The surface this minibinder covered on glutamate 5-kinase from Eubacteriales was mostly helical, with aromatic and aliphatic side chains set among polar and charged ones. The 78-residue binder met it mainly with its third and fourth helices. Every structure and every effect on binding described here was computed, not measured.

The target sequence: MIRDLIESSKKIVIKIGTNALANDDGTININRVYNLSQQISHLIKEGKQIVIISSGARIAGLATLGKWKLKDDMHYKQALCAIGQVELMNAYRKTFREHDIHIGQLLLNREDFYNYKRTINIGNTLFTLLDEGVIPIIDENDTVSVKEIKTEDNDTLAAYTSKLWNADLLIFLGDTDGIYNKNPKEYTDAKLLEEVENIDELDKMIQTGELDEIGTDDIISKMNAAKTLNDCNTPVIIANGKVENILLKLLEGKAKATVLRDIK

The starting binder: MSESAREAVEELVRLVNENIPKPPITLEEVRQLYEDRPDDFLELLELVRESKSESVRRNLLQLMRNFVVAHKKERERR

Here is the predicted structure of the unmutated complex.
């Protein structure tokens, strides 16, 4: 099921969450950037086109600057993202260059997709990079945001990019194996929902509290992305980016994940 | 609508329906997009015309089809 889905997909968006790139102490795990880049290089060599939505700029900035006392200071949040965007792109570039693959950075906001002209320009840039075999790497442009919100979660950008590109598949890599029917940290009989075939029904159950899941903003945003992409028949996979070789294991059918795809 | 606008609308209908293996779009649907968003329509069509890459052109045509379908749905909700 998951193996066949990934194998048949040519155009894949991969969103790599901050929590997939973080160590337990909240610092950036740069080796995970390297390992995911190696896996993505394998997919590209097998003929796939990949667009990456990458979070983690702020924690990369904290690691670079070393001022952990100021991690929650509003004056430093935007500056840390600016520093970390450079360091994170350097990490991707370094590892992809070892595989003769170039990257191209796009810094976007969700509002850029609300305007036809901006969407046309994004598309032209994205499609040109992909035609040249360059990996587009997208992050939200947090350096100019003045509001303190959860801006490191790029789930909306991943959905909009997938729709713009008519991607075959969107993969979210976070720190969970997927969506559970109840909190697996509190309940030993929690079960992973492996295949969700009615996205609207699951979303309603989460919103009303009928499903005893860890209801976080991360799950809600991923459900919103799945609903957005259901209209264009793009399935969504949620998987654990901390699992070693997660993308290759998904391709082999050897990893836990949730697949969101309405039955047609 | 001018003769050049009519030709542009007809051109897009042909290009999308000939190149995108999805249900065809209609002349009326494309005309509605042009009438409401003429500058955006013409800009995207020019990018399609100027593209020397078959892959980029196909993706741009797919994007234009997405706009036509979305615009139709927006008008139907009014």
């Amino acid at each position: 099921m998951i193996r066949d889905l990934i194998e048949s997909s040519k155009k894949i968006v991969i969103k790599i969450g901050t929590n997939a790139l973080a160590n337990d102490d909240g610092t950036i795990n740069i080796n995970r950037v390297y390992n995911l880049s190696q896996q993505i290089s394998h997919l590209i060599k097998e003929g796939k086109q990949i667009v990456i939505i990458s979070s983690g700029a702020r924690i990369a900035g904290l690691a670079t600057l070393g001022k952990w006392k100021l991690k929650d200071d509003m004056h430093y949040k935007q500056a840390l993202c600016a520093i970390g965007q450079v360091e994170l792109m350097n990490a991707y570039r370094k590892t992809f260059r070892e595989h003769d693959i170039h990257i191209g950075q796009l810094l976007l906001n969700r509002e850029d997709f609300y305007n036809y002209k901006r969407t046309i320009n994004i598309g032209n840039t994205l499609f040109t990079l992909l035609d040249e075999g360059v990996i587009p790497i997208i992050d939200e442009n947090d350096t100019v945001s003045v509001k303190e919100i959860k801006t490191e979660d790029n789930d909306t950008l991943a959905a909009y990019t997938s729709k713009l590109w008519n991607a075959d598949l969107l993969i979210f890599l976070g720190d969970t194996d997927g969506i559970y029917n109840k909190n697996p940290k509190e309940y030993t009989d929690a079960k992973l929902l492996e295949e969700v075939e009615n996205i609207d029904e699951l979303d309603k159950m989460i919103q009303t509290g009928e499903l005893d899941e860890i209801g976080t903003d991360d799950i809600i945003s991923k459900m919103n992305a799945a609903k957005t992409l259901n209209d264009c028949n793009t399935p969504v996979i949620i998987a654990n980016g901390k699992v070693e070789n997660i993308l290759l294991k998904l391709l082999e059918g050897k990893a836990k994940a949730t697949v969101l795809r309405d039955i047609k | 609508m001018s003769e050049s606008a009519r030709e542009a609308v007809e051109e897009l209908v042909r290009l999308v329906n000939e190149n995108i293996p999805k249900p065809p779009i209609t002349l009326e649907e494309v005309r509605q997009l042009y009438e409401d968003r003429p500058d955006d329509f013409l800009e995207l069509l020019e990018l399609v015309r100027e593209s020397k890459s078959e892959s980029v052109r196909r993706n741009l045509l797919q994007l234009m089809r997405n706009f036509v379908v979305a615009h139709k749905k927006e008008r139907e909700r009014r």

Each trial mutated the template, meaning the best design up to that point.

The first trial made the mutation N59→Y in the binder's fourth helix, where the asparagine rested against the target's F127. Predicted affinity fell sharply. The variant could not be placed reliably on the target, so there were no new contacts to read. One possibility is that the site had no room for an aromatic ring.

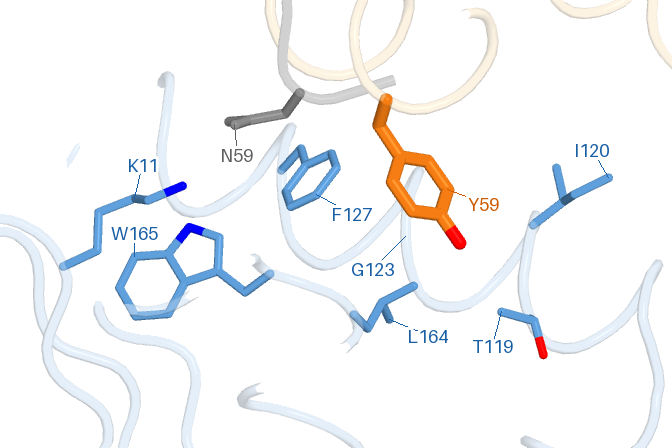
Binder mutation N59→Y, with the old side chain in gray, the new one in orange, and target residues including K11, F127 and W165 in blue. In every panel, a dashed line is a polar contact in that particular model; the discussion ignores those that don't recur across predictions.

The second trial, N59→I, replaced the same neighbor of the target's F127 with a branched hydrophobic residue. Predicted binding was much weaker, again without a dependable bound arrangement. Isoleucine is far smaller than tyrosine, which suggested that polarity or shape mattered here as well as bulk.

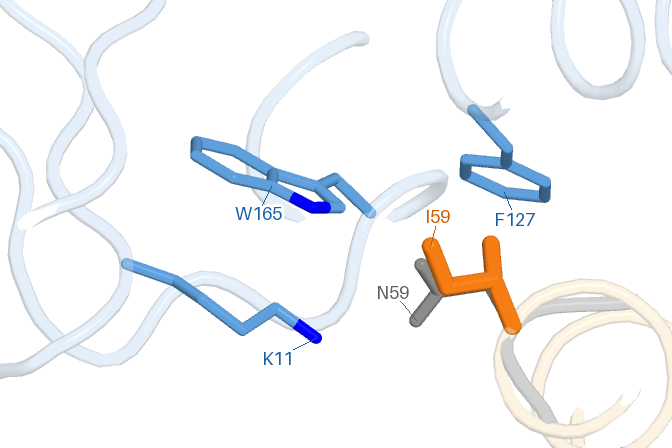
N59→I, with the variant laid onto the earlier design's pose beside target K11, F127 and W165.

The third trial combined L44→V in the binder's third helix with L63→E in its fourth. These leucines lay against the target's I120 and F127, respectively. The pair ranked far worse, and the binder's position became uncertain. Shortening one hydrophobic side chain and putting a charge in place of the other could each have spoiled the packing, but their effects could not be separated.

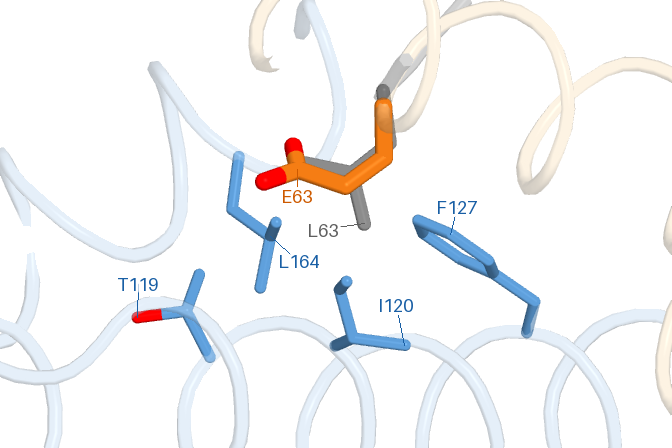
L63→E, shown with target T119, I120, F127 and L164.

Next came N59→M together with H71→Y, both in the binder's fourth helix. The asparagine contacted the target's F127, while the histidine only grazed its Y116. The combination was predicted to weaken binding greatly, and no trustworthy pose emerged. Methionine fit the pattern of less polar residues faring badly at position 59, although the new tyrosine may have contributed.

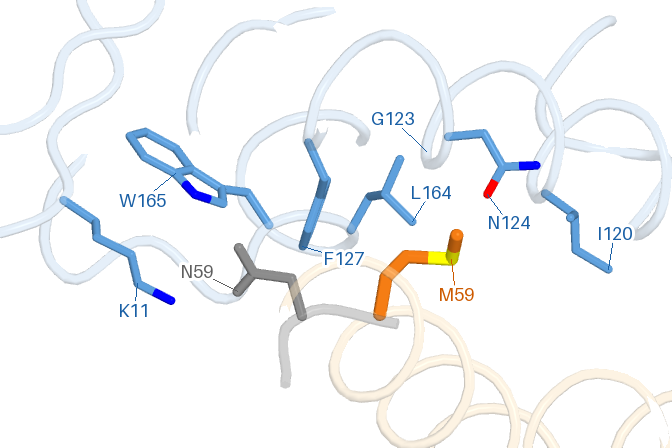
N59→M among target residues including K11, N124, F127 and W165.

The mutation E43→W, in the binder's third helix, replaced a glutamate that formed a salt bridge with the target's K117. Predicted affinity was about the same, so the template stayed. The tryptophan lay against target K117 and I120 and hydrogen-bonded to target N121, while binder L60 picked up contact with target N124. These gains plausibly offset the lost charge pair.

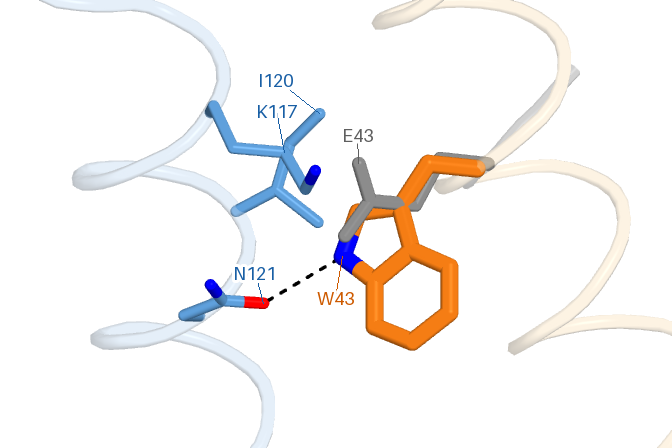
E43→W beside target K117, I120 and N121.

In the binder's fourth helix, N66→V changed a residue that hydrogen-bonded to the backbone of the target's K163. This was predicted to destabilize the complex severely. Valine kept no consistent contact with the target. Its side chain can neither donate nor accept a hydrogen bond, so the likely cost was the link to the target's main chain.

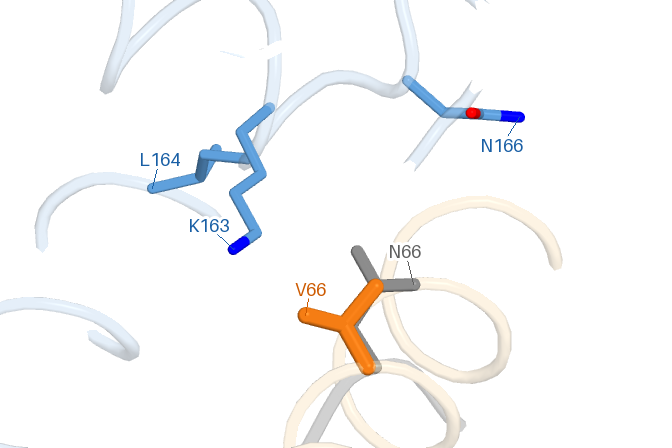
N66→V near target K163, L164 and N166.

The seventh trial returned to the binder asparagine beside the target's F127 with N59→W. Predicted affinity dropped steeply, and the variant had no well-defined placement. Like the earlier replacements there, tryptophan is larger and more hydrophobic than asparagine, adding to the impression that the site preferred something compact and polar.

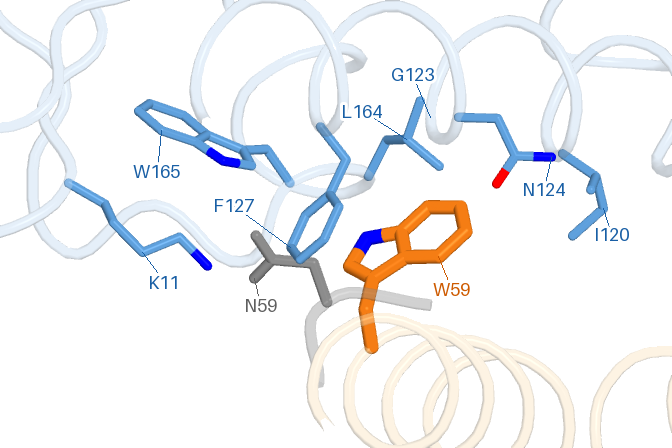
N59→W with target residues including K11, F127, L164 and W165.

The mutation D40→W altered an aspartate in the binder's third helix that sat against the target's Y116. The variant ranked far worse. Although the tryptophan touched both Y116 and I120 on the target, binder L33 lost its contact with Y116, and binder N66 lost its hydrogen bond to the target's K163 backbone. The large ring may have shifted the binder, gaining local packing at the expense of contacts elsewhere.

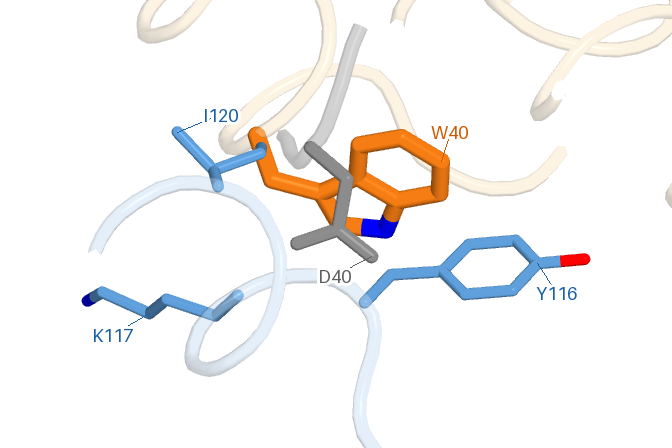
D40→W next to target Y116, K117 and I120.

With F67→L, the ninth trial trimmed a side chain of the binder's fourth helix that spanned the target's Y116, T119 and I120. Predicted binding was essentially unchanged, and the mutation was not kept. Leucine retained only the I120 contact, but binder H71 gained a hydrogen bond to target Y116, which may have made up the difference.

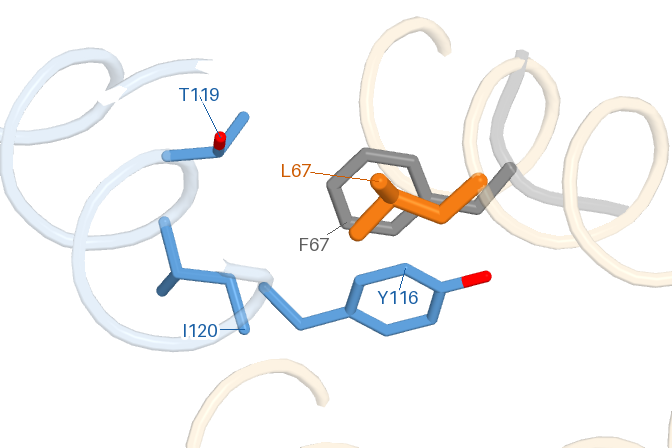
F67→L alongside target Y116, T119 and I120.

The tenth trial, H71→N, replaced the binder histidine that just brushed the target's Y116. Predicted affinity rose, and this design became the template. The asparagine also made only glancing contact with Y116, and binder L33 no longer rested on that ring. The contacts did not explain the improvement.

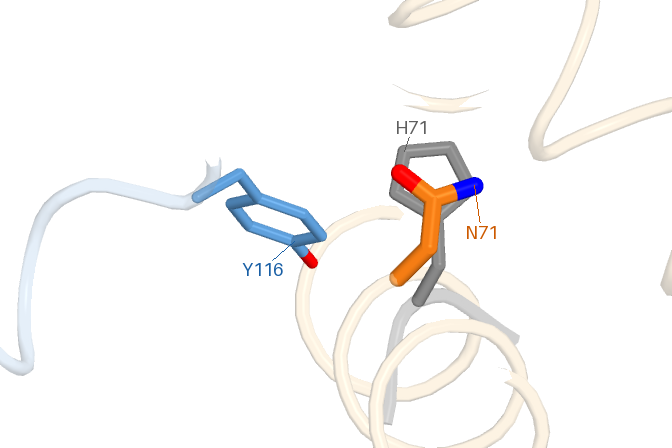
H71→N and the target's Y116.

On that template, L60→Y changed a leucine of the binder's fourth helix that leaned on the target's F127. It was predicted to strengthen binding and was carried forward with H71→N. The tyrosine stayed against F127 and added a hydrogen bond to target N124, so a ring bearing a hydroxyl probably suited this partly polar patch. Elsewhere, binder K22 and E74 gained hydrogen bonds to target N166 and Y116, respectively, and binder E43 reached target I120. Binder L47 and L63 lost their respective packing against target N124 and F127. Some of the benefit may have come from this wider resettling.

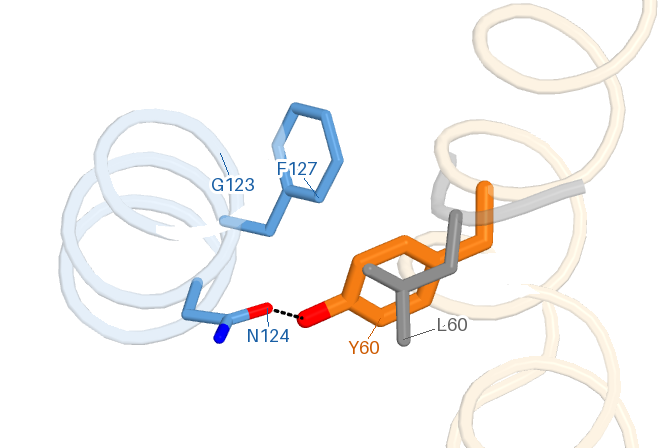
L60→Y with target G123, N124 and F127.

The twelfth trial paired N59→D with Q62→G in the binder's fourth helix. In the current template, the asparagine touched target F127 and also hydrogen-bonded to target K11, while the glutamine lay against target N166. Predicted binding was stronger, and both mutations joined the template. The aspartate kept the F127 contact and formed a salt bridge with K11, and the glycine backbone hydrogen-bonded to N166. Aspartate offers a negative charge at nearly asparagine's size, and glycine may have allowed a closer approach, but neither mutation was tested alone.

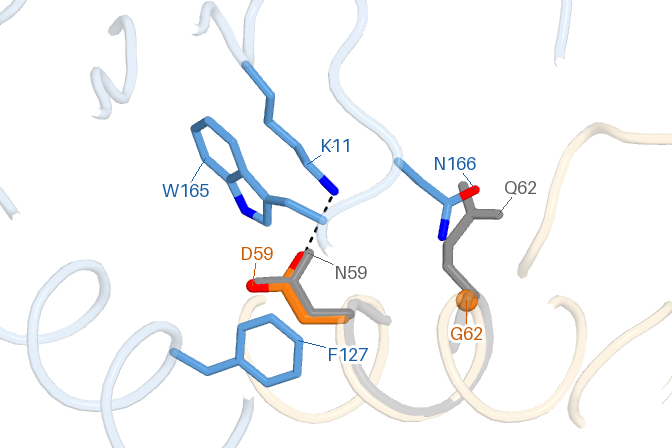
N59→D and Q62→G with target K11, F127, W165 and N166.

Earlier in the same binder helix, S55→R replaced a serine that scarcely reached the target's Q49 and D131. The variant ranked about level with the template and was not adopted. Arginine formed a salt bridge with D131 and a hydrogen bond to its backbone. The cost of ordering a long side chain and stripping water from the charges may have canceled the gain.

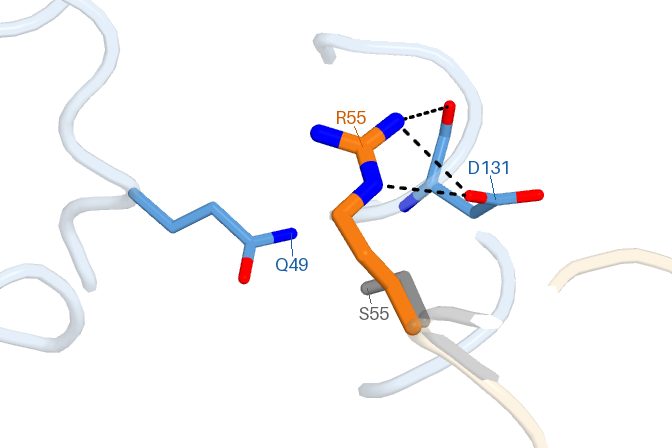
S55→R near target Q49 and D131.

The mutation L47→N changed a leucine in the binder's third helix that by now only skimmed the target's I120 and N124. Predicted affinity held about steady, leaving the template in place. The asparagine hydrogen-bonded to N124, and binder D40 gained contact with target I120. The new bond may have been worth little more than the bonds to water it displaced.

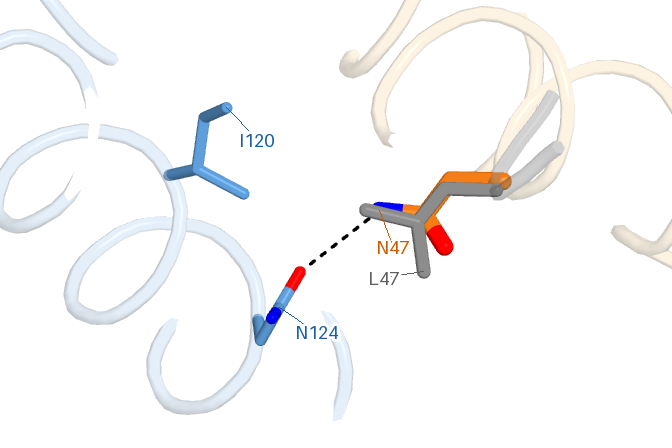
L47→N beside target I120 and N124.

The fifteenth trial, K73→N, replaced a lysine in the binder's fourth helix that had marginal contact with the target's D231. There was no appreciable change in predicted binding, and the lysine stayed. The asparagine made no lasting contact with the target, suggesting that this position contributed little with either residue.

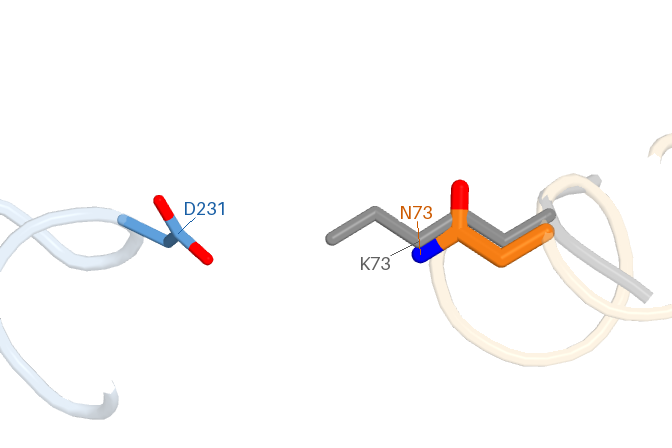
K73→N and the target's D231.

The best design overall came from the twelfth trial and carried N59→D, L60→Y, Q62→G and H71→N. It ranked far better than the starting binder, and its interface was predicted with confidence.

Its sequence: MSESAREAVEELVRLVNENIPKPPITLEEVRQLYEDRPDDFLELLELVRESKSESVRRDYLGLMRNFVVANKKERERR

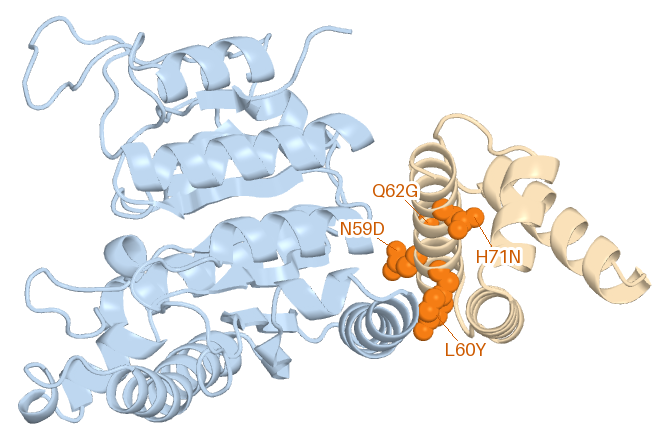
The whole final complex, with the target in pale blue, the binder in pale orange, and the side chains that differ from the start as orange spheres.

The predictions favored a binder that covered the target's Y116, I120 and F127 while pairing with the polar groups around them. At one end, binder R37, D40 and E74 met Y116, binder L44 covered I120, and binder F67 spanned both, though leucine served about equally at 67. Binder position 43 accepted glutamate or tryptophan against target K117, and asparagine was preferred to histidine at 71. At the other end, binder V56 lay on F127 and binder S53 hydrogen-bonded to target D131. Tyrosine suited binder position 60, where it combined packing on F127 with a hydrogen bond to target N124.

Binder position 59 fared best with a small polar side chain, particularly aspartate facing target K11 when accompanied by glycine at 62. Position 66 appeared to need a side chain able to hydrogen-bond to the target's K163 backbone. Extra polar contacts from binder positions 47 and 55 brought no clear predicted gain. The predictions argued against larger or hydrophobic residues at 59, tryptophan at 40, valine at 66, and the combination of L44→V with L63→E.